A binder for this site on a Pseudomonas antitoxin has to satisfy two kinds of chemistry at once. The largely helical surface offers hydrophobic side chains, which need close nonpolar cover, beside acidic and basic ones, which are costly to bury without a partner.

The target sequence is MNSPLFSSVVAYAQQCERQLAEILHLRPNLDRKQVSAWVDEQSHARADSDPLQLLRLINAKVRSGKRLPWE

The starting design, a 90-residue minibinder, is NNNLSEEEKKFIKEIVKILFRIRRIFESDFSKEERRKRVREALERIRELKEKIDSPEFIEIIKLVLYLLKDLVKEYLGDEELIKEIEELL

Predicted structure:
């Protein structure tokens, strides 16, 4: 199986999982389903966005103590 | 290394969006009826993506996503019609 493309898909998905895990670690009272729903809806509303980019945005807000977009 | 074409980068983003949507369908507190509806919507998105692609490598990744979706439908919905719809795209 010689698939740099497949490896890139897996790496992208794994990065999403690491971002989500870190977000929930930093703020454990967040509802995982709410984060996932927001990311899913936003990634489809914005043509040039994707789940990883959106999760990194949420992570940055959590790290800086800022309000999350659905709060 | 990250020597992917713009076409490959765009495809990765579309696949990741579909994967995240599939995860949401089965992790959320949706009814089975709502899950069936959302699975059909995801299948339509996958069909649209597949119709635009001639690359065997892209098509193989789409098949892996379809196998994942089929396994989830079998386990959580048991919906033979949806399973057949998924199999038609493989």
């Amino acid at each position: 199986m010689n698939s740099p493309l497949f490896s890139s898909v897996v790496a992208y998905a794994q990065q999403c999982e690491r971002q989500l895990a870190e977000i929930l670690h930093l703020r454990p009272n967040l509802d995982r389903k709410q984060v996932s729903a927001w990311v899913d809806e936003q990634s489809h509303a914005r043509a040039d966005s994707d789940p990883l980019q959106l999760l990194r945005l949420i992570n940055a807000k959590v790290r800086s103590g800022k309000r999350l977009p659905w709060e | 290394n990250n020597n992917l074409s713009e076409e490959e980068k765009k495809f990765i983003k579309e696949i990741v969006k579909i994967l995240f949507r599939i995860r949401r369908i089965f992790e959320s507190d949706f009814s089975k009826e709502e899950r069936r509806k959302r699975v059909r919507e995801a299948l339509e998105r996958i069909r649209e993506l597949k119709e635009k692609i001639d690359s065997p490598e892209f098509i193989e990744i789409i098949k892996l996503v379809l196998y994942l979706l089929k396994d989830l439908v079998k386990e959580y919905l048991g919906d033979e019609e949806l399973i057949k719809e998924i199999e038609e795209l493989l």

All structures and outcomes here are predicted by computation, and none is measured. Each round makes substitutions in the binder and compares the result with the template, the best design so far. The binder meets the target through its first and third helices.

Round 1 changes Phe58 to Leu in the third helix, where the ring rests against target Leu5. The variant underperforms the template in silico and is dropped. Leucine still reaches Leu5, so the contacts do not explain the loss, though its branched shape may fit less well.

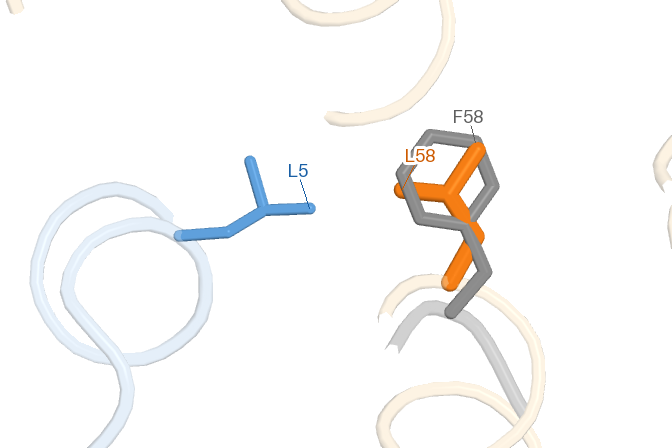
Phe58 to Leu beside target Leu5, with the old side chain in gray, the new one in orange and target residues in blue. Each close-up shows one of several predicted models, with close polar atoms joined by dashes; some don't hold up in repeat predictions, and the text doesn't count them.

Round 2 tries Phe20 to Leu in the first helix, replacing a ring that lies against target Ser36, Val39, Asp40 and Pro51. This design outperforms in silico and becomes the template. Leu20 keeps only Pro51, while binder Lys17 gains hydrogen bonds to target Ser49 and the Ala47 backbone. A smaller side chain may let the helix settle against that loop.

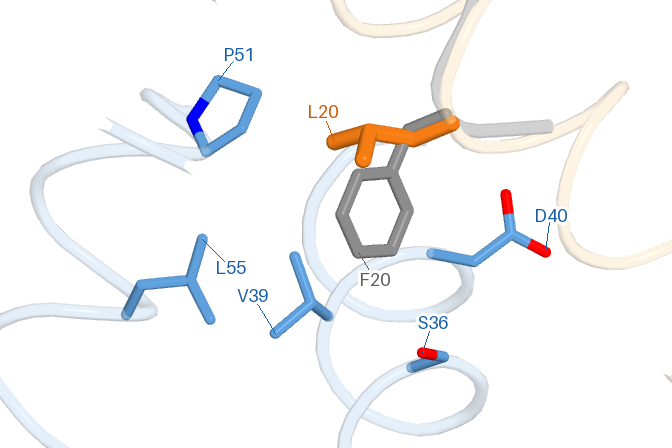
Phe20 to Leu among target Ser36, Val39, Asp40, Pro51 and Leu55.

Round 3 pairs Arg21 to Lys with Ser28 to Gln. Arg21 forms a salt bridge with target Asp40 and a hydrogen bond with His44, while Ser28, in a loop, has no lasting contact. In silico, the pair underperforms badly. Gln28 reaches target Lys33, but Lys21 merely leans on His44. Positive charge alone may not replace arginine's broad, hydrogen-bonding guanidinium group.

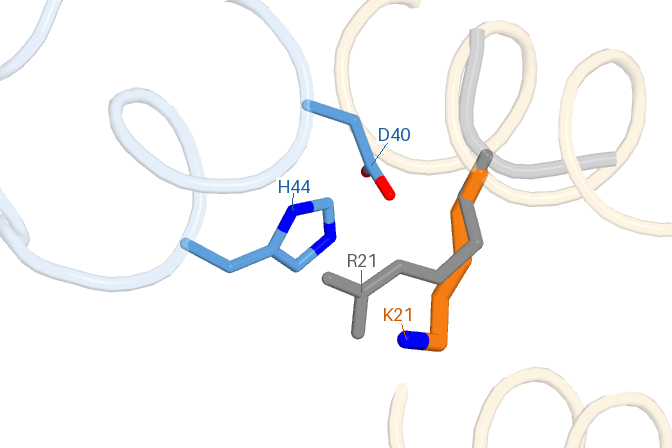
Arg21 to Lys near target Asp40 and His44.

Round 4 combines Leu4 to Ser, Glu8 to Ile and Asp29 to His. The originals respectively graze target Ser8, rest on Leu5 and form a salt bridge with Lys33. The combination underperforms in silico. Ser4 loses contact, Ile8 only skims Leu5, and His29 gives up the salt bridge, any of which could contribute.

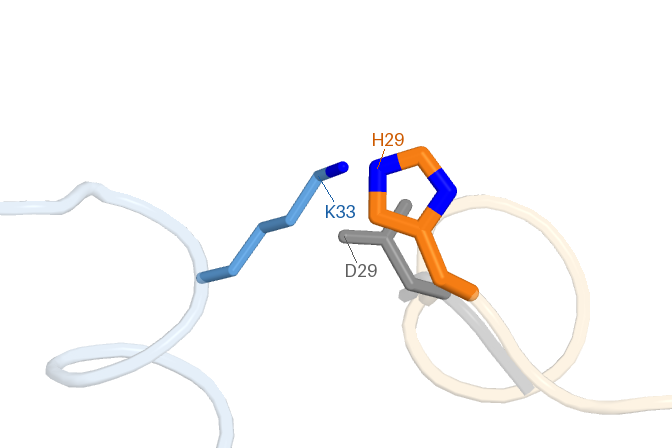
Asp29 to His beside target Lys33.

In round 5, Glu27 to Pro replaces the first-helix partner of target Arg32. The result underperforms by a wide margin in silico. The salt bridge disappears and Pro27 only brushes target Lys33. Proline also lacks a backbone amide hydrogen, so helix distortion may add to the cost.

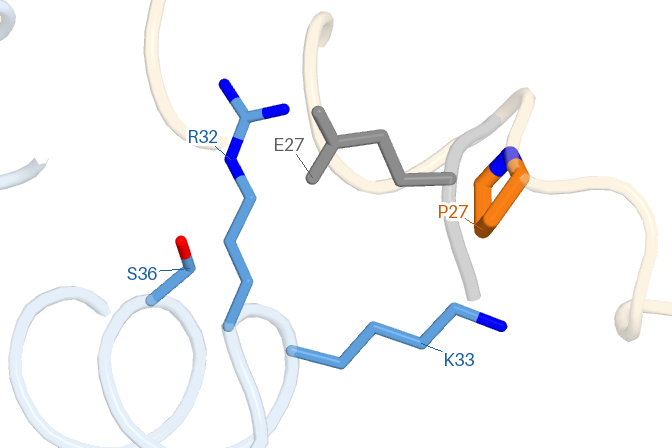
Glu27 to Pro near target Arg32, Lys33 and Ser36.

Round 6 brings Lys13 to Pro, Val16 to Met and Arg21 to Gln. Lys13 and Val16 both touch target Tyr12, Lys13 pairs with Asp50, and Arg21 engages Asp40 and His44. Together they underperform heavily in silico. Met16 spreads to target Ala13, Cys16 and Pro51, but the salt bridges to Asp50 and Asp40 vanish. Those losses, or a mid-helix proline, probably outweigh the added packing.

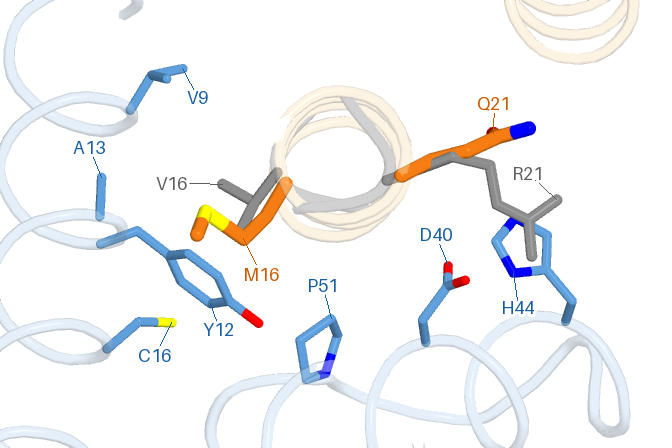
Val16 to Met and Arg21 to Gln, with target Tyr12, Ala13, Cys16, Asp40, His44 and Pro51.

Round 7 tests Arg23 to Trp and Arg24 to Asp. Arg23 pairs with target Glu17, though close to the like-charged Arg32, and Arg24 pairs with Asp40 and Glu41. The design falls far short, underperforming the template in silico. The binder shifts, with Trp23 against target Ala13 and Glu17, Asp24 paired with Arg32, and binder Glu8 and Phe11 off target Leu5. Removing two positive charges near acidic residues plausibly drives the move.

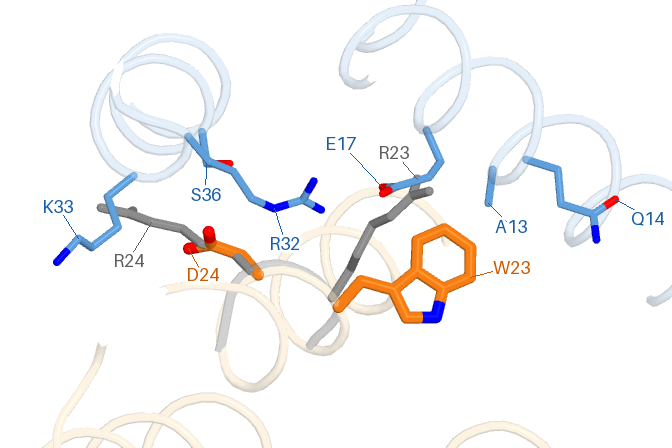
Arg23 to Trp and Arg24 to Asp near target Ala13, Glu17 and Arg32, with the old binder laid onto the new pose.

Round 8 makes Glu8 to Gly, Arg21 to Thr and Asp29 to Asn, at residues that meet target Leu5, Asp40 with His44, and Lys33, respectively. In silico this set underperforms severely. Thr21 still hydrogen-bonds to Asp40, but both salt bridges are gone and Gly8 hardly reaches Leu5. Neutral groups may be poor stand-ins here, and glycine tends to loosen helices.

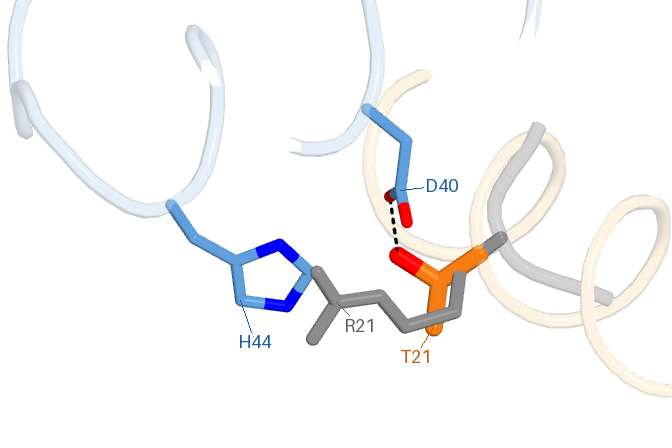
Arg21 to Thr beside target Asp40 and His44.

Round 9 introduces Leu4 to Ile, Phe11 to Tyr and Val16 to Leu, where the template grazes target Ser8 and covers Leu5 and Tyr12. These substitutions underperform greatly in silico. Ile4 stays peripheral and Leu16 adds target Ala13, but Tyr11 and binder Ile12 both lose Leu5. An added hydroxyl or extra bulk may unseat the helix.

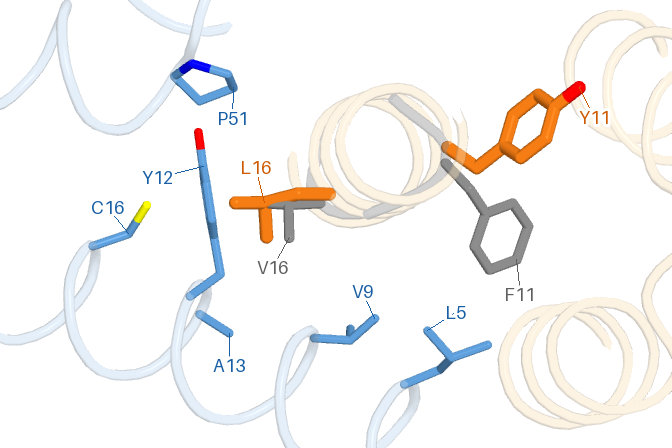
Val16 to Leu and Phe11 to Tyr, with target Leu5, Val9, Tyr12 and Ala13.

Round 10 groups Leu4 to Ile, Glu27 to Asn and Glu57 to Ser. Leu4 skims target Ser8, Glu27 pairs with Arg32, and Glu57 hydrogen-bonds to Ser3 and the Leu5 backbone. The variant underperforms markedly in silico. Ile4 behaves much like leucine, while Asn27 and Ser57 keep only glancing contacts. Losing the glutamates' reach and charge is the likely cause.

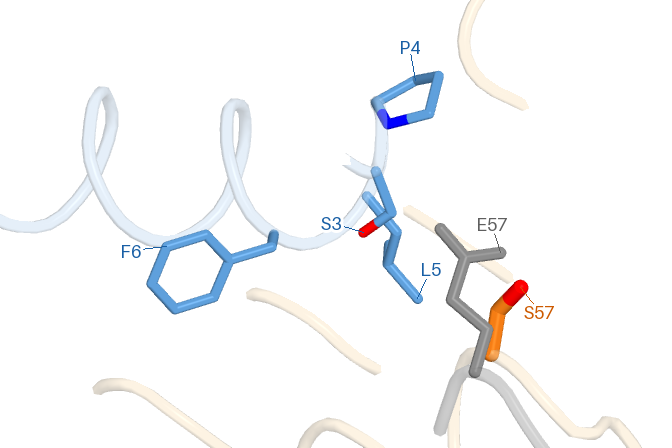
Glu57 to Ser near target Ser3, Pro4, Leu5 and Phe6.

Round 11 shortens a third-helix side chain lying against target Met1, with Glu60 to Asp. It performs on a par with the template in silico and is not adopted. Asp60 still meets Met1, suggesting that exact length matters little here.

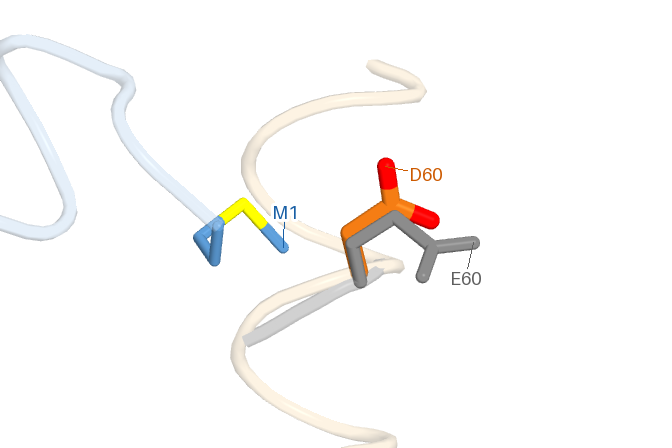
Glu60 to Asp beside target Met1.

Round 12 applies Lys13 to Ile and Arg24 to His. Lys13 touches target Tyr12 and pairs with Asp50, while Arg24 touches Ala37 and pairs with Asp40 and Glu41. In silico the double substitution outperforms, making it the new template. Ile13 lies against Tyr12 and Asp50, and His24 against Ser36, Ala37 and Asp40. Compact packing may be worth more than these salt bridges, though neither change is tested alone.

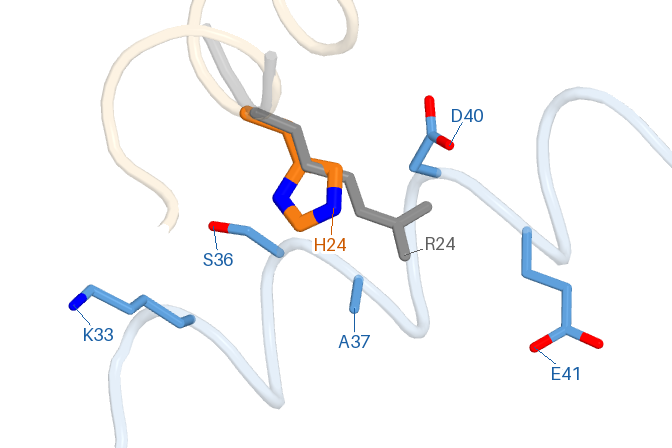
Arg24 to His among target Lys33, Ser36, Ala37, Asp40 and Glu41.

Round 13 consists of Leu4 to Lys, Phe11 to Met and Arg21 to Glu, at residues that graze target Ser8, cover Leu5, and engage Asp40 and His44. It underperforms drastically in silico. The prediction cannot place the binder reliably, so no new contacts can be read. Repulsion between Glu21 and target Asp40 is one plausible cause.

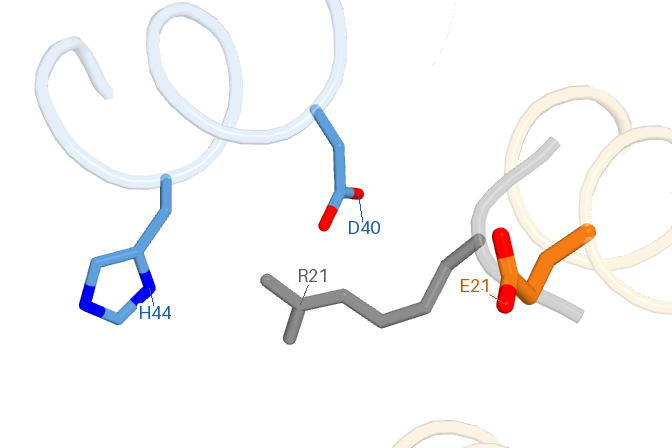
Arg21 to Glu with target Asp40 and His44.

Round 14 has Ile13 to Lys, Glu57 to Ser and Phe58 to Asp. Ile13 touches target Tyr12 and Asp50, Glu57 hydrogen-bonds to Ser3, and both Glu57 and Phe58 flank Leu5. The trio underperforms by a long way in silico. Lys13 restores the Asp50 salt bridge, but Ser57 and Asp58 scarcely reach Leu5. Short polar groups probably leave that leucine poorly covered.

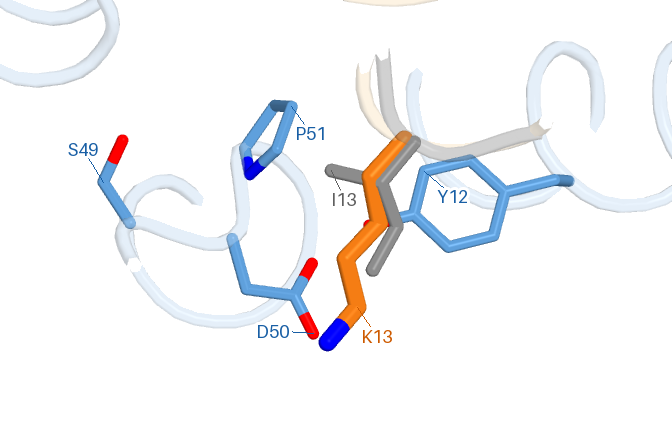
Ile13 to Lys near target Tyr12, Ser49, Asp50 and Pro51.

Round 15 joins His24 to Tyr, Ser55 to Arg and Phe58 to Met. His24 lies over target Ser36, Ala37 and Asp40, the loop residue Ser55 has no lasting contact, and Phe58 meets Leu5. The design outperforms in silico and takes over as template. All three positions keep their previous partners or lack of them, leaving the gain unexplained, though flexible methionine might mold better to Leu5.

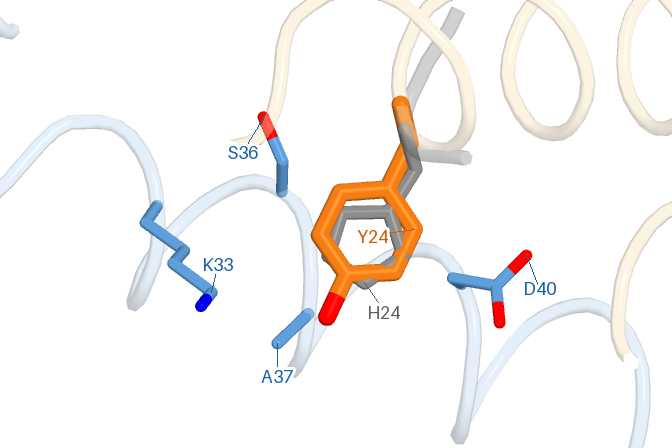
His24 to Tyr over target Lys33, Ser36, Ala37 and Asp40.

Round 16 isolates Tyr24 to His, at the ring covering target Ser36, Ala37 and Asp40. In silico the two designs are about level, and Tyr24 stays. Histidine touches the same residues, so either ring appears to serve, and the previous gain more likely comes from Arg55, Met58 or both.

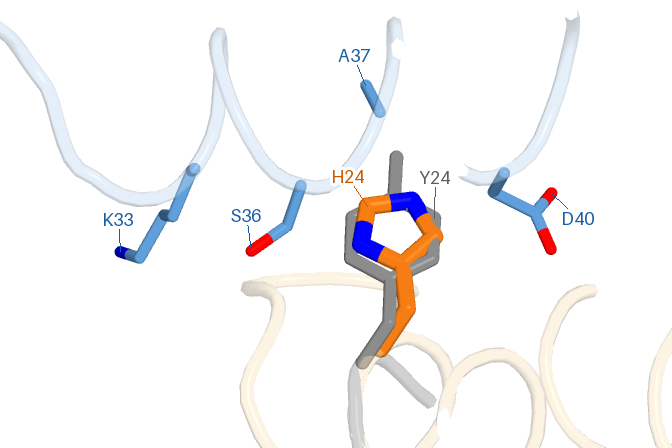
Tyr24 to His over target Lys33, Ser36, Ala37 and Asp40.

Round 17 makes Leu20 to Phe, Leu64 to Val and Tyr76 to Glu. Leu20 touches target Pro51, Leu64 touches Met1 and Phe6, and Tyr76 has no regular partner. The set underperforms in silico. Phe20 moves to target Ser36 and Val39, Val64 only brushes Phe6, and binder Lys17 loses its hydrogen bonds to target Ser49. Crowding by the ring may contribute.

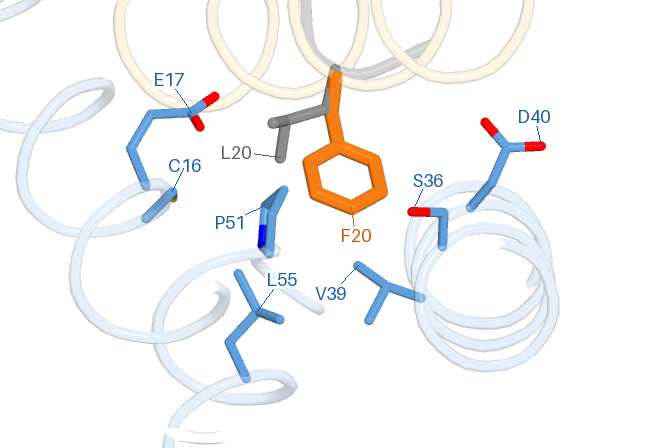
Leu20 to Phe among target Ser36, Val39, Asp40 and Pro51.

Round 18 takes Leu20 to Phe alone, again replacing the residue against target Pro51. This too underperforms in silico. The ring meets Ser36 and Val39, and binder Val16 trades target Ala13 for Pro51. As in round 2, leucine is favored, perhaps because phenylalanine nudges the helix aside.

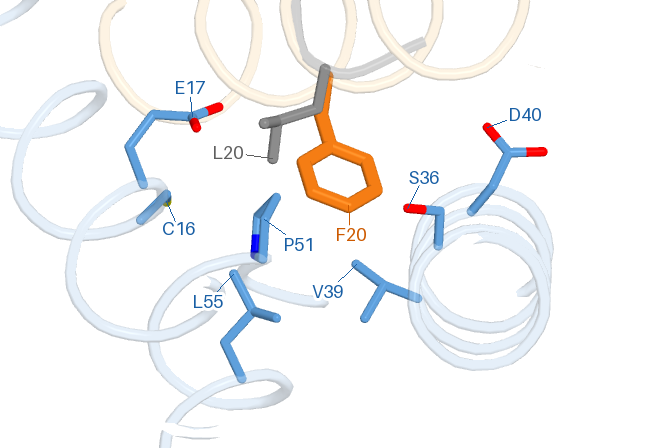
Leu20 to Phe with target Cys16, Ser36, Val39 and Pro51.

Round 19 takes Leu64 to Val alone, trimming the side chain against target Met1 and Phe6. Performance in silico is essentially unchanged, and the template stands. Val64 no longer holds either contact, which suggests that this edge contributes little.

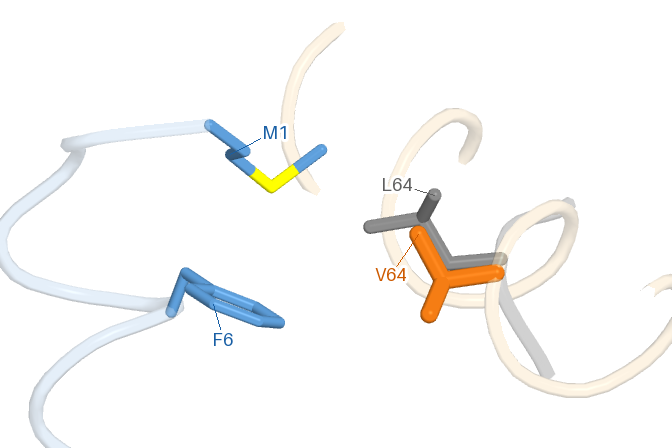
Leu64 to Val near target Met1 and Phe6.

The best design overall comes from round 15. It carries Lys13 to Ile, Phe20 to Leu, Arg24 to Tyr, Ser55 to Arg and Phe58 to Met, and far outperforms the starting design in silico, with a confidently predicted interface.

Its sequence is NNNLSEEEKKFIIEIVKILLRIRYIFESDFSKEERRKRVREALERIRELKEKIDRPEMIEIIKLVLYLLKDLVKEYLGDEELIKEIEELL

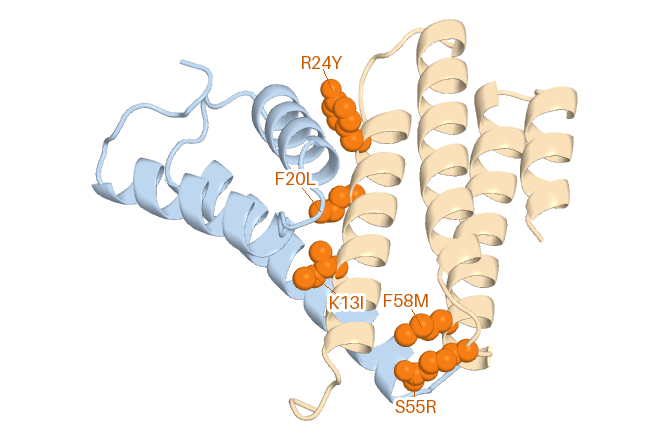
The final complex, with the target in pale blue, the binder in pale orange and side chains that differ from the start as orange spheres.

The predictions favor nonpolar cover for target Leu5, Phe6, Val9 and Tyr12, supplied by binder Phe11, Ile12, Ile13, Ile15, Val16, Met58 and Ile61. They prefer leucine to phenylalanine at binder position 20, against target Pro51, and accept histidine or tyrosine at 24, over target Ser36, Ala37 and Asp40. Binder positions 60 and 64 tolerate shorter side chains.

On the polar side, they favor keeping binder Arg21 opposite target Asp40 and Glu27 opposite Arg32, although Arg21 is only ever replaced alongside other residues. Binder Lys17 hydrogen-bonds to the target loop around Ser49 and Arg23 pairs with target Glu17, but neither is tested alone. The modelled results argue against proline in the first helix, acids at binder positions 21 and 24, and short polar side chains around target Leu5.